Researcher: Which surface does this minibinder cover? The target is a sarcosine oxidase subunit gamma family protein from Pseudomonadota.

Target sequence: MPEQILTVLPAATRLSLRGGSEVVDAADAAFGLTLPRAACRASTAGDRAALWLGPDEWLLVVPEGEETALVARLEAALANTPHAVVDISHRQVAFAISGPEAEAVLNTGCPLDLSPEAFPVGMCTRTILGKCQIVLWRTAPDTFRVEVWRSFAAYVRQFLHEAALEFHV

Starting binder: MVEIESDPDAAWYGGLVKVRYNGKPVDGYLQVDLDDLDSDTATLYIEDQDTDELLATLEVERQ

In silico complex, binder last:
Amino acid sequence: MPEQILTVLPAATRLSLRGGSEVVDAADAAFGLTLPRAACRASTAGDRAALWLGPDEWLLVVPEGEETALVARLEAALANTPHAVVDISHRQVAFAISGPEAEAVLNTGCPLDLSPEAFPVGMCTRTILGKCQIVLWRTAPDTFRVEVWRSFAAYVRQFLHEAALEFHV
Amino acid sequence: MVEIESDPDAAWYGGLVKVRYNGKPVDGYLQVDLDDLDSDTATLYIEDQDTDELLATLEVERQ
Repeated sequence: MPEQILTVLPAATRLSLRGGSEVVDAADAAFGLTLPRAACRASTAGDRAALWLGPDEWLLVVPEGEETALVARLEAALANTPHAVVDISHRQVAFAISGPEAEAVLNTGCPLDLSPEAFPVGMCTRTILGKCQIVLWRTAPDTFRVEVWRSFAAYVRQFLHEAALEFHV
Repeated sequence: MVEIESDPDAAWYGGLVKVRYNGKPVDGYLQVDLDDLDSDTATLYIEDQDTDELLATLEVERQ
């Protein structure tokens, strides 16, 4: 039985950060990681991650329970800069999908080119899976993290589970 | 001058396209409004590969 092709990931602190280049320059020290400036890149340091989701948007992911302290540090660092910091920790859930079929399973509902050349390790983006929006991040050669709104978690889980059954030949 | 050199449909929903911007090859980020998936237009963001500076923001029509 393929045991770990789809896994529900633990709860996490999730912050949405919006702003221009001045926001990112000021946020690095407060977050404890240089935020990615290049399109569609994720940066990690230990158990912290920052994902570029657009020219004025980042998703910050750290272990559960840090949301209040992290919001306070970011708000202090950004006090004189137009920005938005929103705690979305409880609004999203995450899955990991892994294995040699992970790309093919995702491509049943995600229309992006997910080949390693077009979507290398460390690449992330906001995109779709079937009828819902996701954040997709390739974390290892055969592994992706999928972030989704909590209200769509059951849809995504069922979608990926059923798609995975079609690729076991 | 902006020339898209890879298949925009492969990146339409939030991926990277190969772009030649004033003769220089760079990556562009292309995304349709995900709240309006049937739109015939998407936004293309072009960044300098060396500095990550945003060089251009364009509308691209699908066809």

Modeller: It covers the target's strand residues Trp52, Met123, Thr125 to Ile128 and Gln133, along with loops at Arg37 to Cys40, Pro55 and Pro111 to Asp113. All structures and outcomes here are model predictions, with nothing measured in an assay.

Researcher: What does Asp9Ala do in the binder?

Modeller: It ranks far worse than the starting design. This loop aspartate only grazes the target's Pro111, yet the mutant has no reliable placement on the target. So faint a contact doesn't explain the loss.

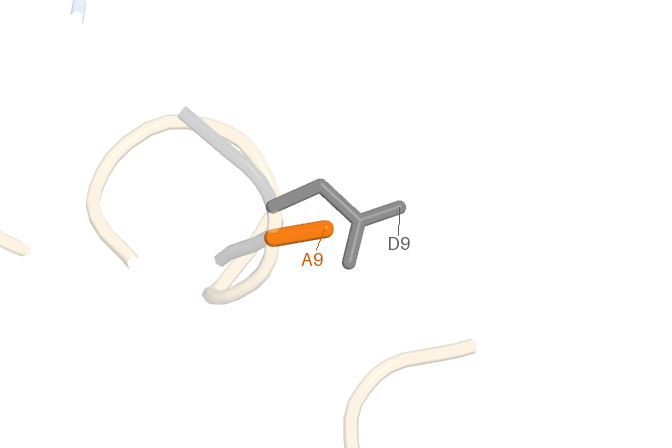
Asp9Ala is overlaid on the earlier pose, with the old side chain gray and the new one orange; target residues, blue in close-ups, are too distant to appear here. Throughout, dashed lines are the polar contacts of just the one model drawn; the text goes by what most predictions agree on, which may be fewer bonds.

Researcher: And Tyr45Ile, in the binder's fourth strand?

Modeller: The predicted effect is strongly negative. Tyrosine rests against the target's Pro55, and with isoleucine the binding mode becomes uncertain. Aromatic rings stack well on proline, which a branched aliphatic chain may be unable to imitate.

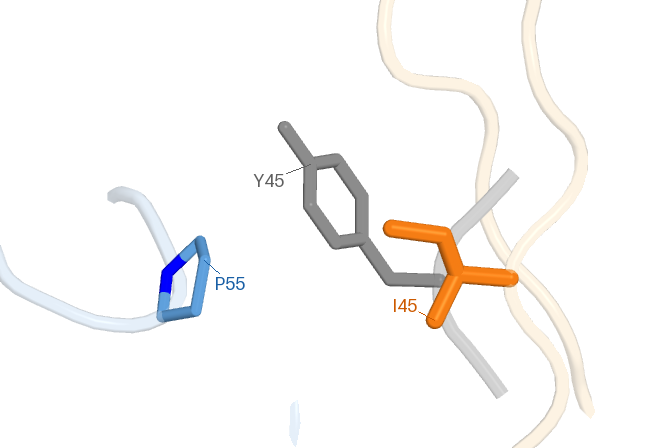
Tyr45Ile is shown beside the target's Pro55.

Researcher: What about Ala11Val, Gln31Glu and Asp35Tyr together?

Modeller: That mutant is a far poorer predicted binder, with no dependable pose. Originally, Ala11 brushes the target's Leu112, Gln31 hydrogen-bonds to the backbone of its Arg126, and Asp35 hydrogen-bonds to its Gln133. Both bonds could be disrupted, but no single change can be blamed.

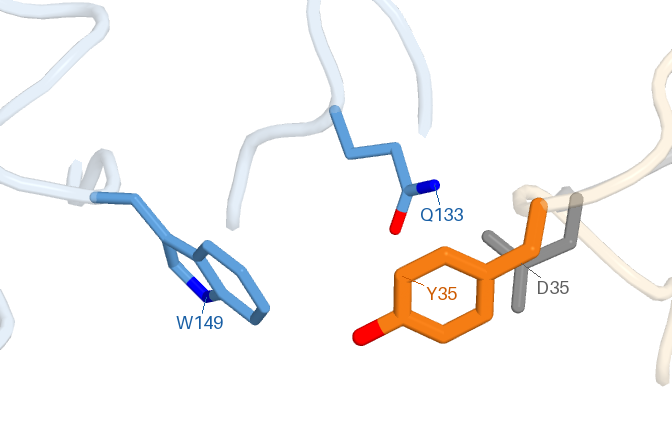
Asp35Tyr is shown with the target's Gln133 and Trp149.

Researcher: How does Glu47Tyr fare?

Modeller: It is expected to reduce affinity sharply. The fourth-strand glutamate hydrogen-bonds to the backbone of the target's Ala39, while the mutant cannot be placed with confidence. The ring may be too bulky here.

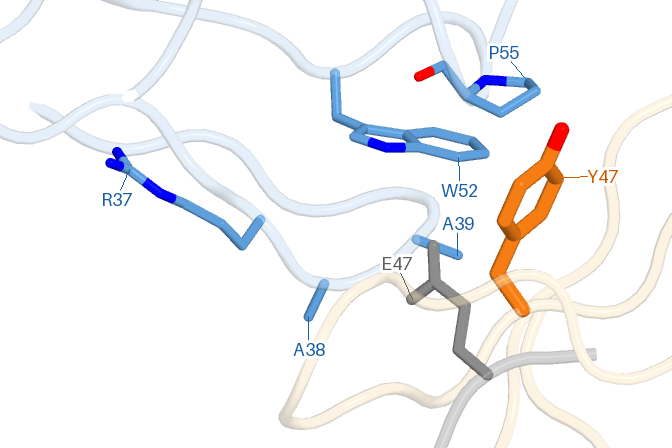
Glu47Tyr is overlaid on the earlier pose near the target's Arg37, Ala38, Ala39, Trp52 and Pro55.

Researcher: And Tyr45Met?

Modeller: It ranks far worse. Again the ring against the target's Pro55 is gone and the pose is unresolved. Neither flexible methionine nor branched isoleucine substitutes, suggesting that hydrophobicity alone is insufficient.

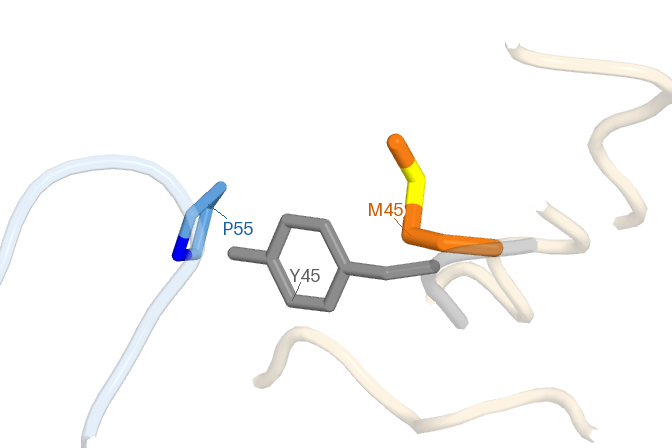
Tyr45Met is shown beside the target's Pro55.

Researcher: What happens with Gly15Met, in the second strand?

Modeller: The predicted effect is heavily negative. Glycine lightly touches the target's Leu112 and Met123, and methionine leaves no convincing complex. There may be little room for a side chain where this strand approaches the target.

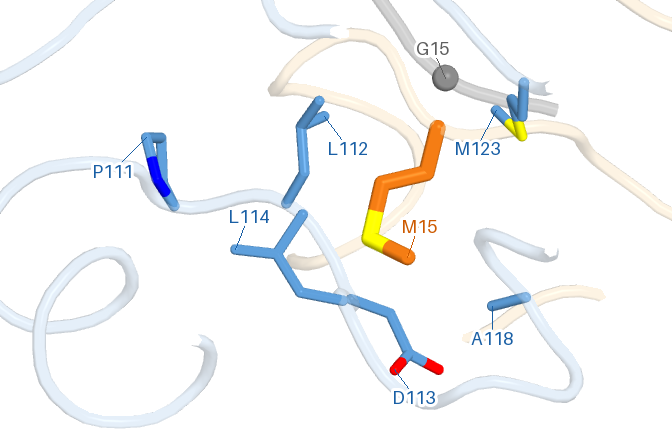
Gly15Met is overlaid on the earlier pose among the target's Pro111 to Leu114, Ala118 and Met123.

Researcher: And Leu34Ser, in a binder loop?

Modeller: It ranks about level, so the starting design stays. Leucine lies against the target's Arg126, Thr127 and Gln133, with a backbone hydrogen bond to Gln133, which serine only skims. The binder also loses backbone bonds from Ala10 and Tyr13, and Tyr13's contact with the target's Pro111. New contacts may compensate: binder Gly15 bonds to target Thr125, binder Tyr13 leans on target Thr127, and binder Leu37 meets target Gln133.

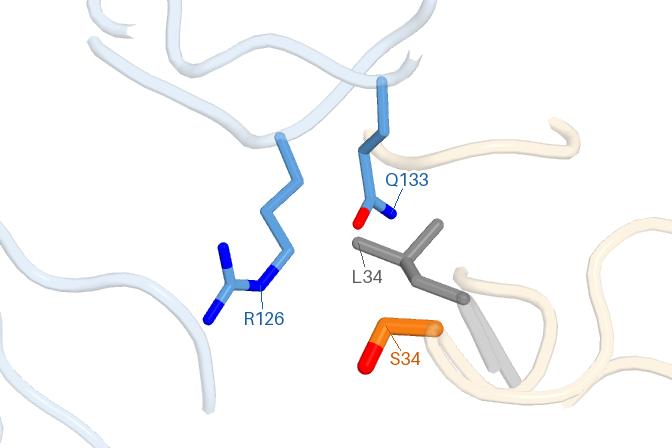
Leu34Ser is shown with the target's Arg126 and Gln133, the old binder overlaid on the new pose.

Researcher: What does Leu16Trp do?

Modeller: It makes a much poorer predicted binder. This second-strand leucine sits against the target's Cys40 and Met123. Tryptophan keeps both and adds Ala39, while binder Glu47 gains target Ala38 and binder Asp52 loses target Arg37. Despite the extra contacts, the large ring may fit awkwardly.

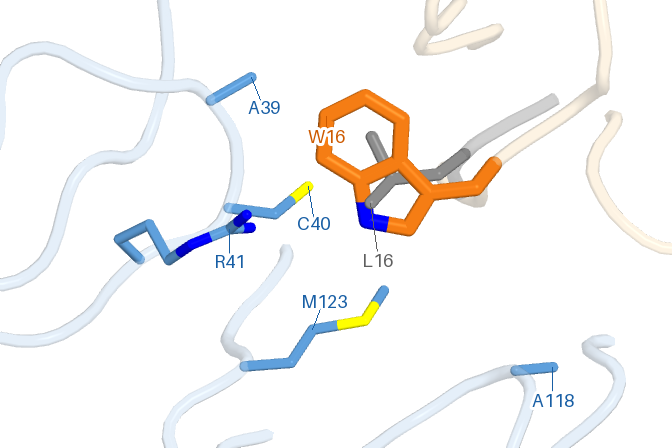
Leu16Trp is shown with the target's Ala39, Cys40, Arg41, Ala118 and Met123.

Researcher: And Leu16Tyr?

Modeller: A large reduction in affinity is expected. Leucine's fit against the target's Cys40 and Met123 gives way to an uncertain pose. Together with tryptophan, this suggests the site is poorly shaped for aromatic rings.

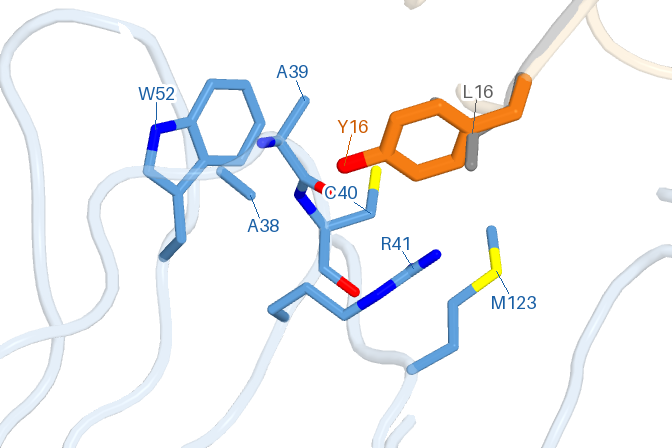
Leu16Tyr is overlaid on the earlier pose near the target's Ala38 to Arg41, Trp52 and Met123.

Researcher: What about Leu37Ala in the binder?

Modeller: The predicted effect is positive, and this becomes the best design so far. The loop leucine touches the target's Ile128, whereas alanine has no consistent partner. Binder Tyr29 also loses its hydrogen bond to target Thr125. These losses don't explain the gain, but both contacts appear dispensable.

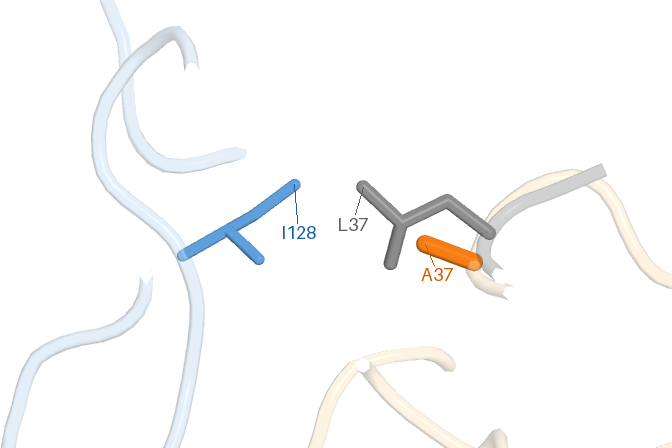
Leu37Ala is shown beside the target's Ile128.

Researcher: With Ala37 carried forward, how does Tyr29Val do?

Modeller: It ranks far below the best design so far. This third-strand tyrosine lies against the target's Cys40 and Trp52, and the valine mutant has no trustworthy pose. Valine is probably too short to span that patch.

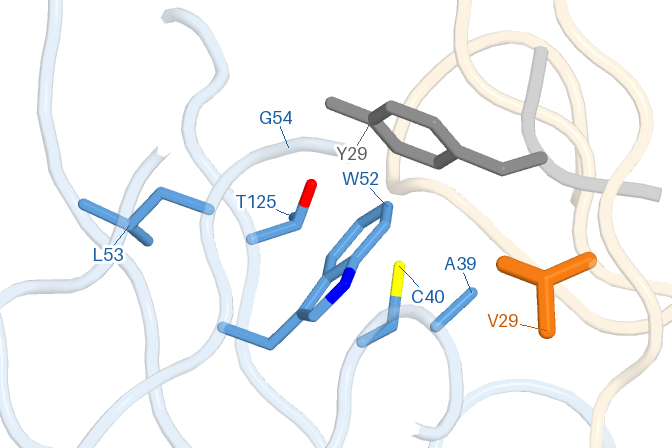
Tyr29Val is overlaid on the earlier pose near the target's Ala39, Cys40, Trp52 to Gly54 and Thr125.

Researcher: And Ala11Leu, Gly14Ala and Leu16Arg combined?

Modeller: Their predicted effect is strongly negative, and the placement is unreliable. Beforehand, Ala11 grazes the target's Leu112, Gly14's backbone bonds to its Thr125, and Leu16 covers its Cys40 and Met123. Added bulk or a charge on that nonpolar patch could be responsible, but the changes cannot be separated.

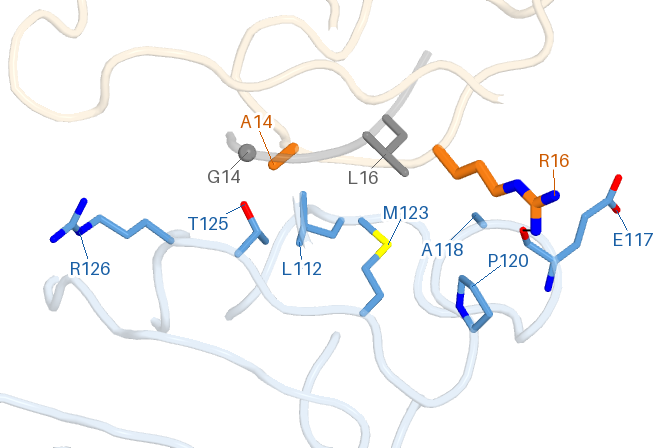
Leu16Arg and Gly14Ala are shown with the target's Leu112, Glu117, Ala118, Pro120, Met123, Thr125 and Arg126.

Researcher: What does Asp52Met do in the binder?

Modeller: Predicted affinity is essentially unchanged, and the change isn't kept. Both side chains rest on the target's Arg37 and Ala38, so this loop position seems not to need a negative charge, even beside arginine.

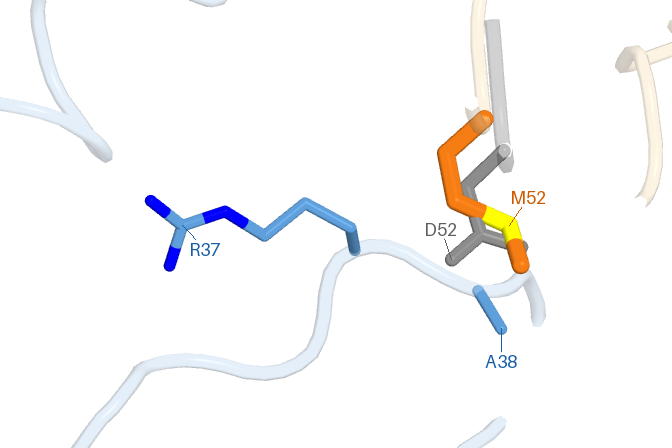
Asp52Met is shown with the target's Arg37 and Ala38.

Researcher: How about Leu16Ile, Glu47Asn and Asp52Ser together?

Modeller: This mutant is a better predicted binder and becomes the best design so far, with all three changes joining Ala37. Ile16 keeps the target's Cys40 but lets go of its Met123. Asn47 gives up glutamate's contact and hydrogen bond with target Ala39, only brushing target Trp52 and Pro55. Ser52 keeps target Arg37 but leaves Ala38, which now forms a backbone-to-backbone hydrogen bond with binder Gln49. Shorter side chains at 47 and 52 may let the backbones meet, though no change can be credited alone.

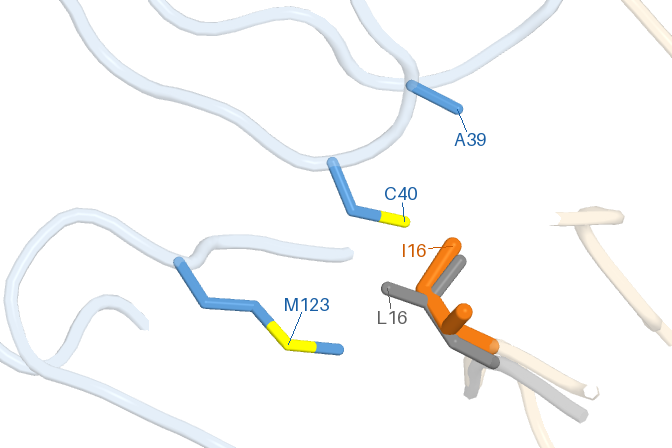
Leu16Ile is shown with the target's Ala39, Cys40 and Met123.

Researcher: And Leu34Met on that design?

Modeller: It is expected to reduce affinity greatly. Methionine keeps the target's Thr127 and Gln133 but trades its Arg126 for Ile128, and binder Asp35 loses its bond to Gln133. Since serine was tolerated in the starting design, the longer chain disturbing this loop is a likelier cause than the absence of leucine.

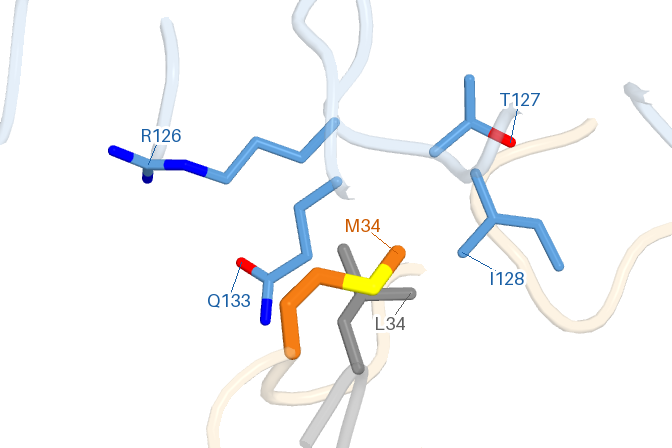
Leu34Met is shown with the target's Arg126, Thr127, Ile128 and Gln133.

Researcher: What happens with Ile16Pro?

Modeller: It ranks much worse. Proline keeps the target's Cys40 and adds its Met123, but the binder shifts. Backbone hydrogen bonds from binder Ala10, Tyr13 and Gly14 to target Asp113, Thr127 and Thr125, respectively, all disappear. Proline lacks an amide hydrogen and restricts the backbone, so it probably distorts the strand.

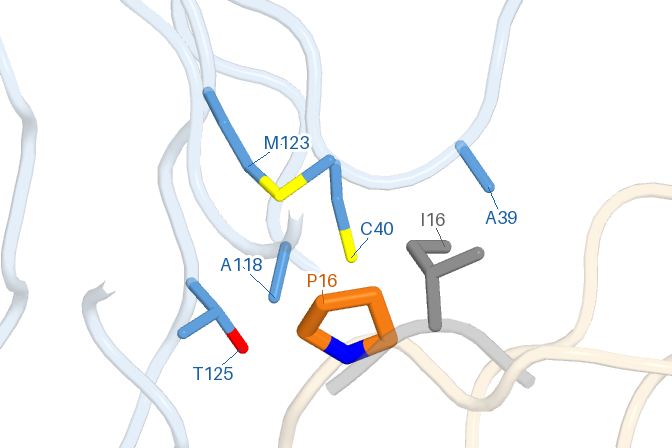
Ile16Pro is shown with the target's Ala39, Cys40, Ala118, Met123 and Thr125.

Researcher: And Gly14Lys?

Modeller: The predicted effect is severely negative. Glycine's backbone bond to the target's Thr125 is lost, and lysine merely skims its Leu112 and Asp113. The binder moves, losing the Ala10 and Tyr13 backbone bonds and Tyr13's contact with target Ile128. Binder Ile16 now meets target Ala118, and binder Tyr29 reaches target Arg41 and Met123, evidently without compensating. A long side chain probably prevents the strand's close approach.

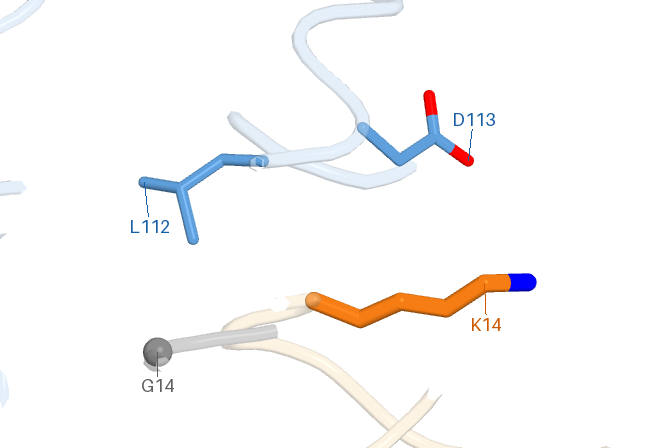
Gly14Lys is shown with the target's Leu112 and Asp113, the old binder overlaid on the new pose.

Researcher: Which design is best overall?

Modeller: The one with Leu16Ile, Leu37Ala, Glu47Asn and Asp52Ser. It ranks far better than the start, and its interface is confidently predicted.

Final binder: MVEIESDPDAAWYGGIVKVRYNGKPVDGYLQVDLDDADSDTATLYINDQDTSELLATLEVERQ

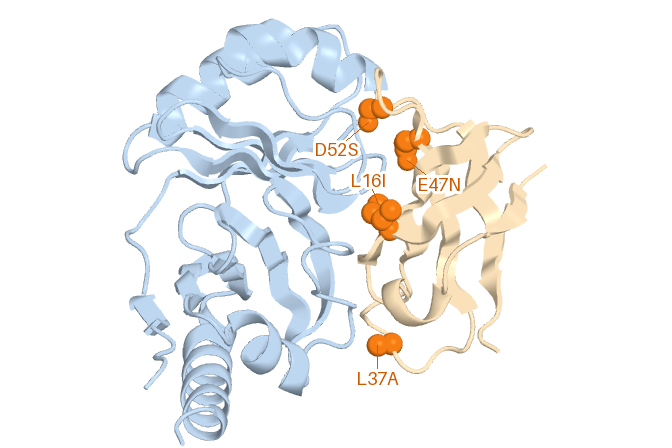
The final complex shows the target in pale blue, the binder in pale orange and the changed side chains as orange spheres.

Researcher: So what does this target want from a binder?

Modeller: The predictions favor close backbone contact, with hydrogen bonds from binder Ala10, Tyr13, Gly14 and Gln49 to target Asp113, Thr127, Thr125 and Ala38, respectively. They favor glycine at binder positions 14 and 15, and a branched aliphatic residue at 16 against target Cys40. Tyrosine suits binder position 29, over target Cys40, Trp52 and Pro55, and position 45, against Pro55.

The final design also keeps binder Tyr13 against target Pro111 and Ile128, Leu34 against target Arg126, Thr127 and Gln133, and hydrogen bonds from Gln31 and Asp35, though none of those three polar or aromatic side chains is tested alone. Alanine is favored at binder position 37, and Asn47 and Ser52 as a set with Ile16.

The predictions disfavor aromatics or proline at binder position 16, long side chains at 14 and 15, aliphatic replacements at 29 and 45, methionine at 34, tyrosine at 47 and alanine at 9. On this surface, fit appears to matter more than added contacts.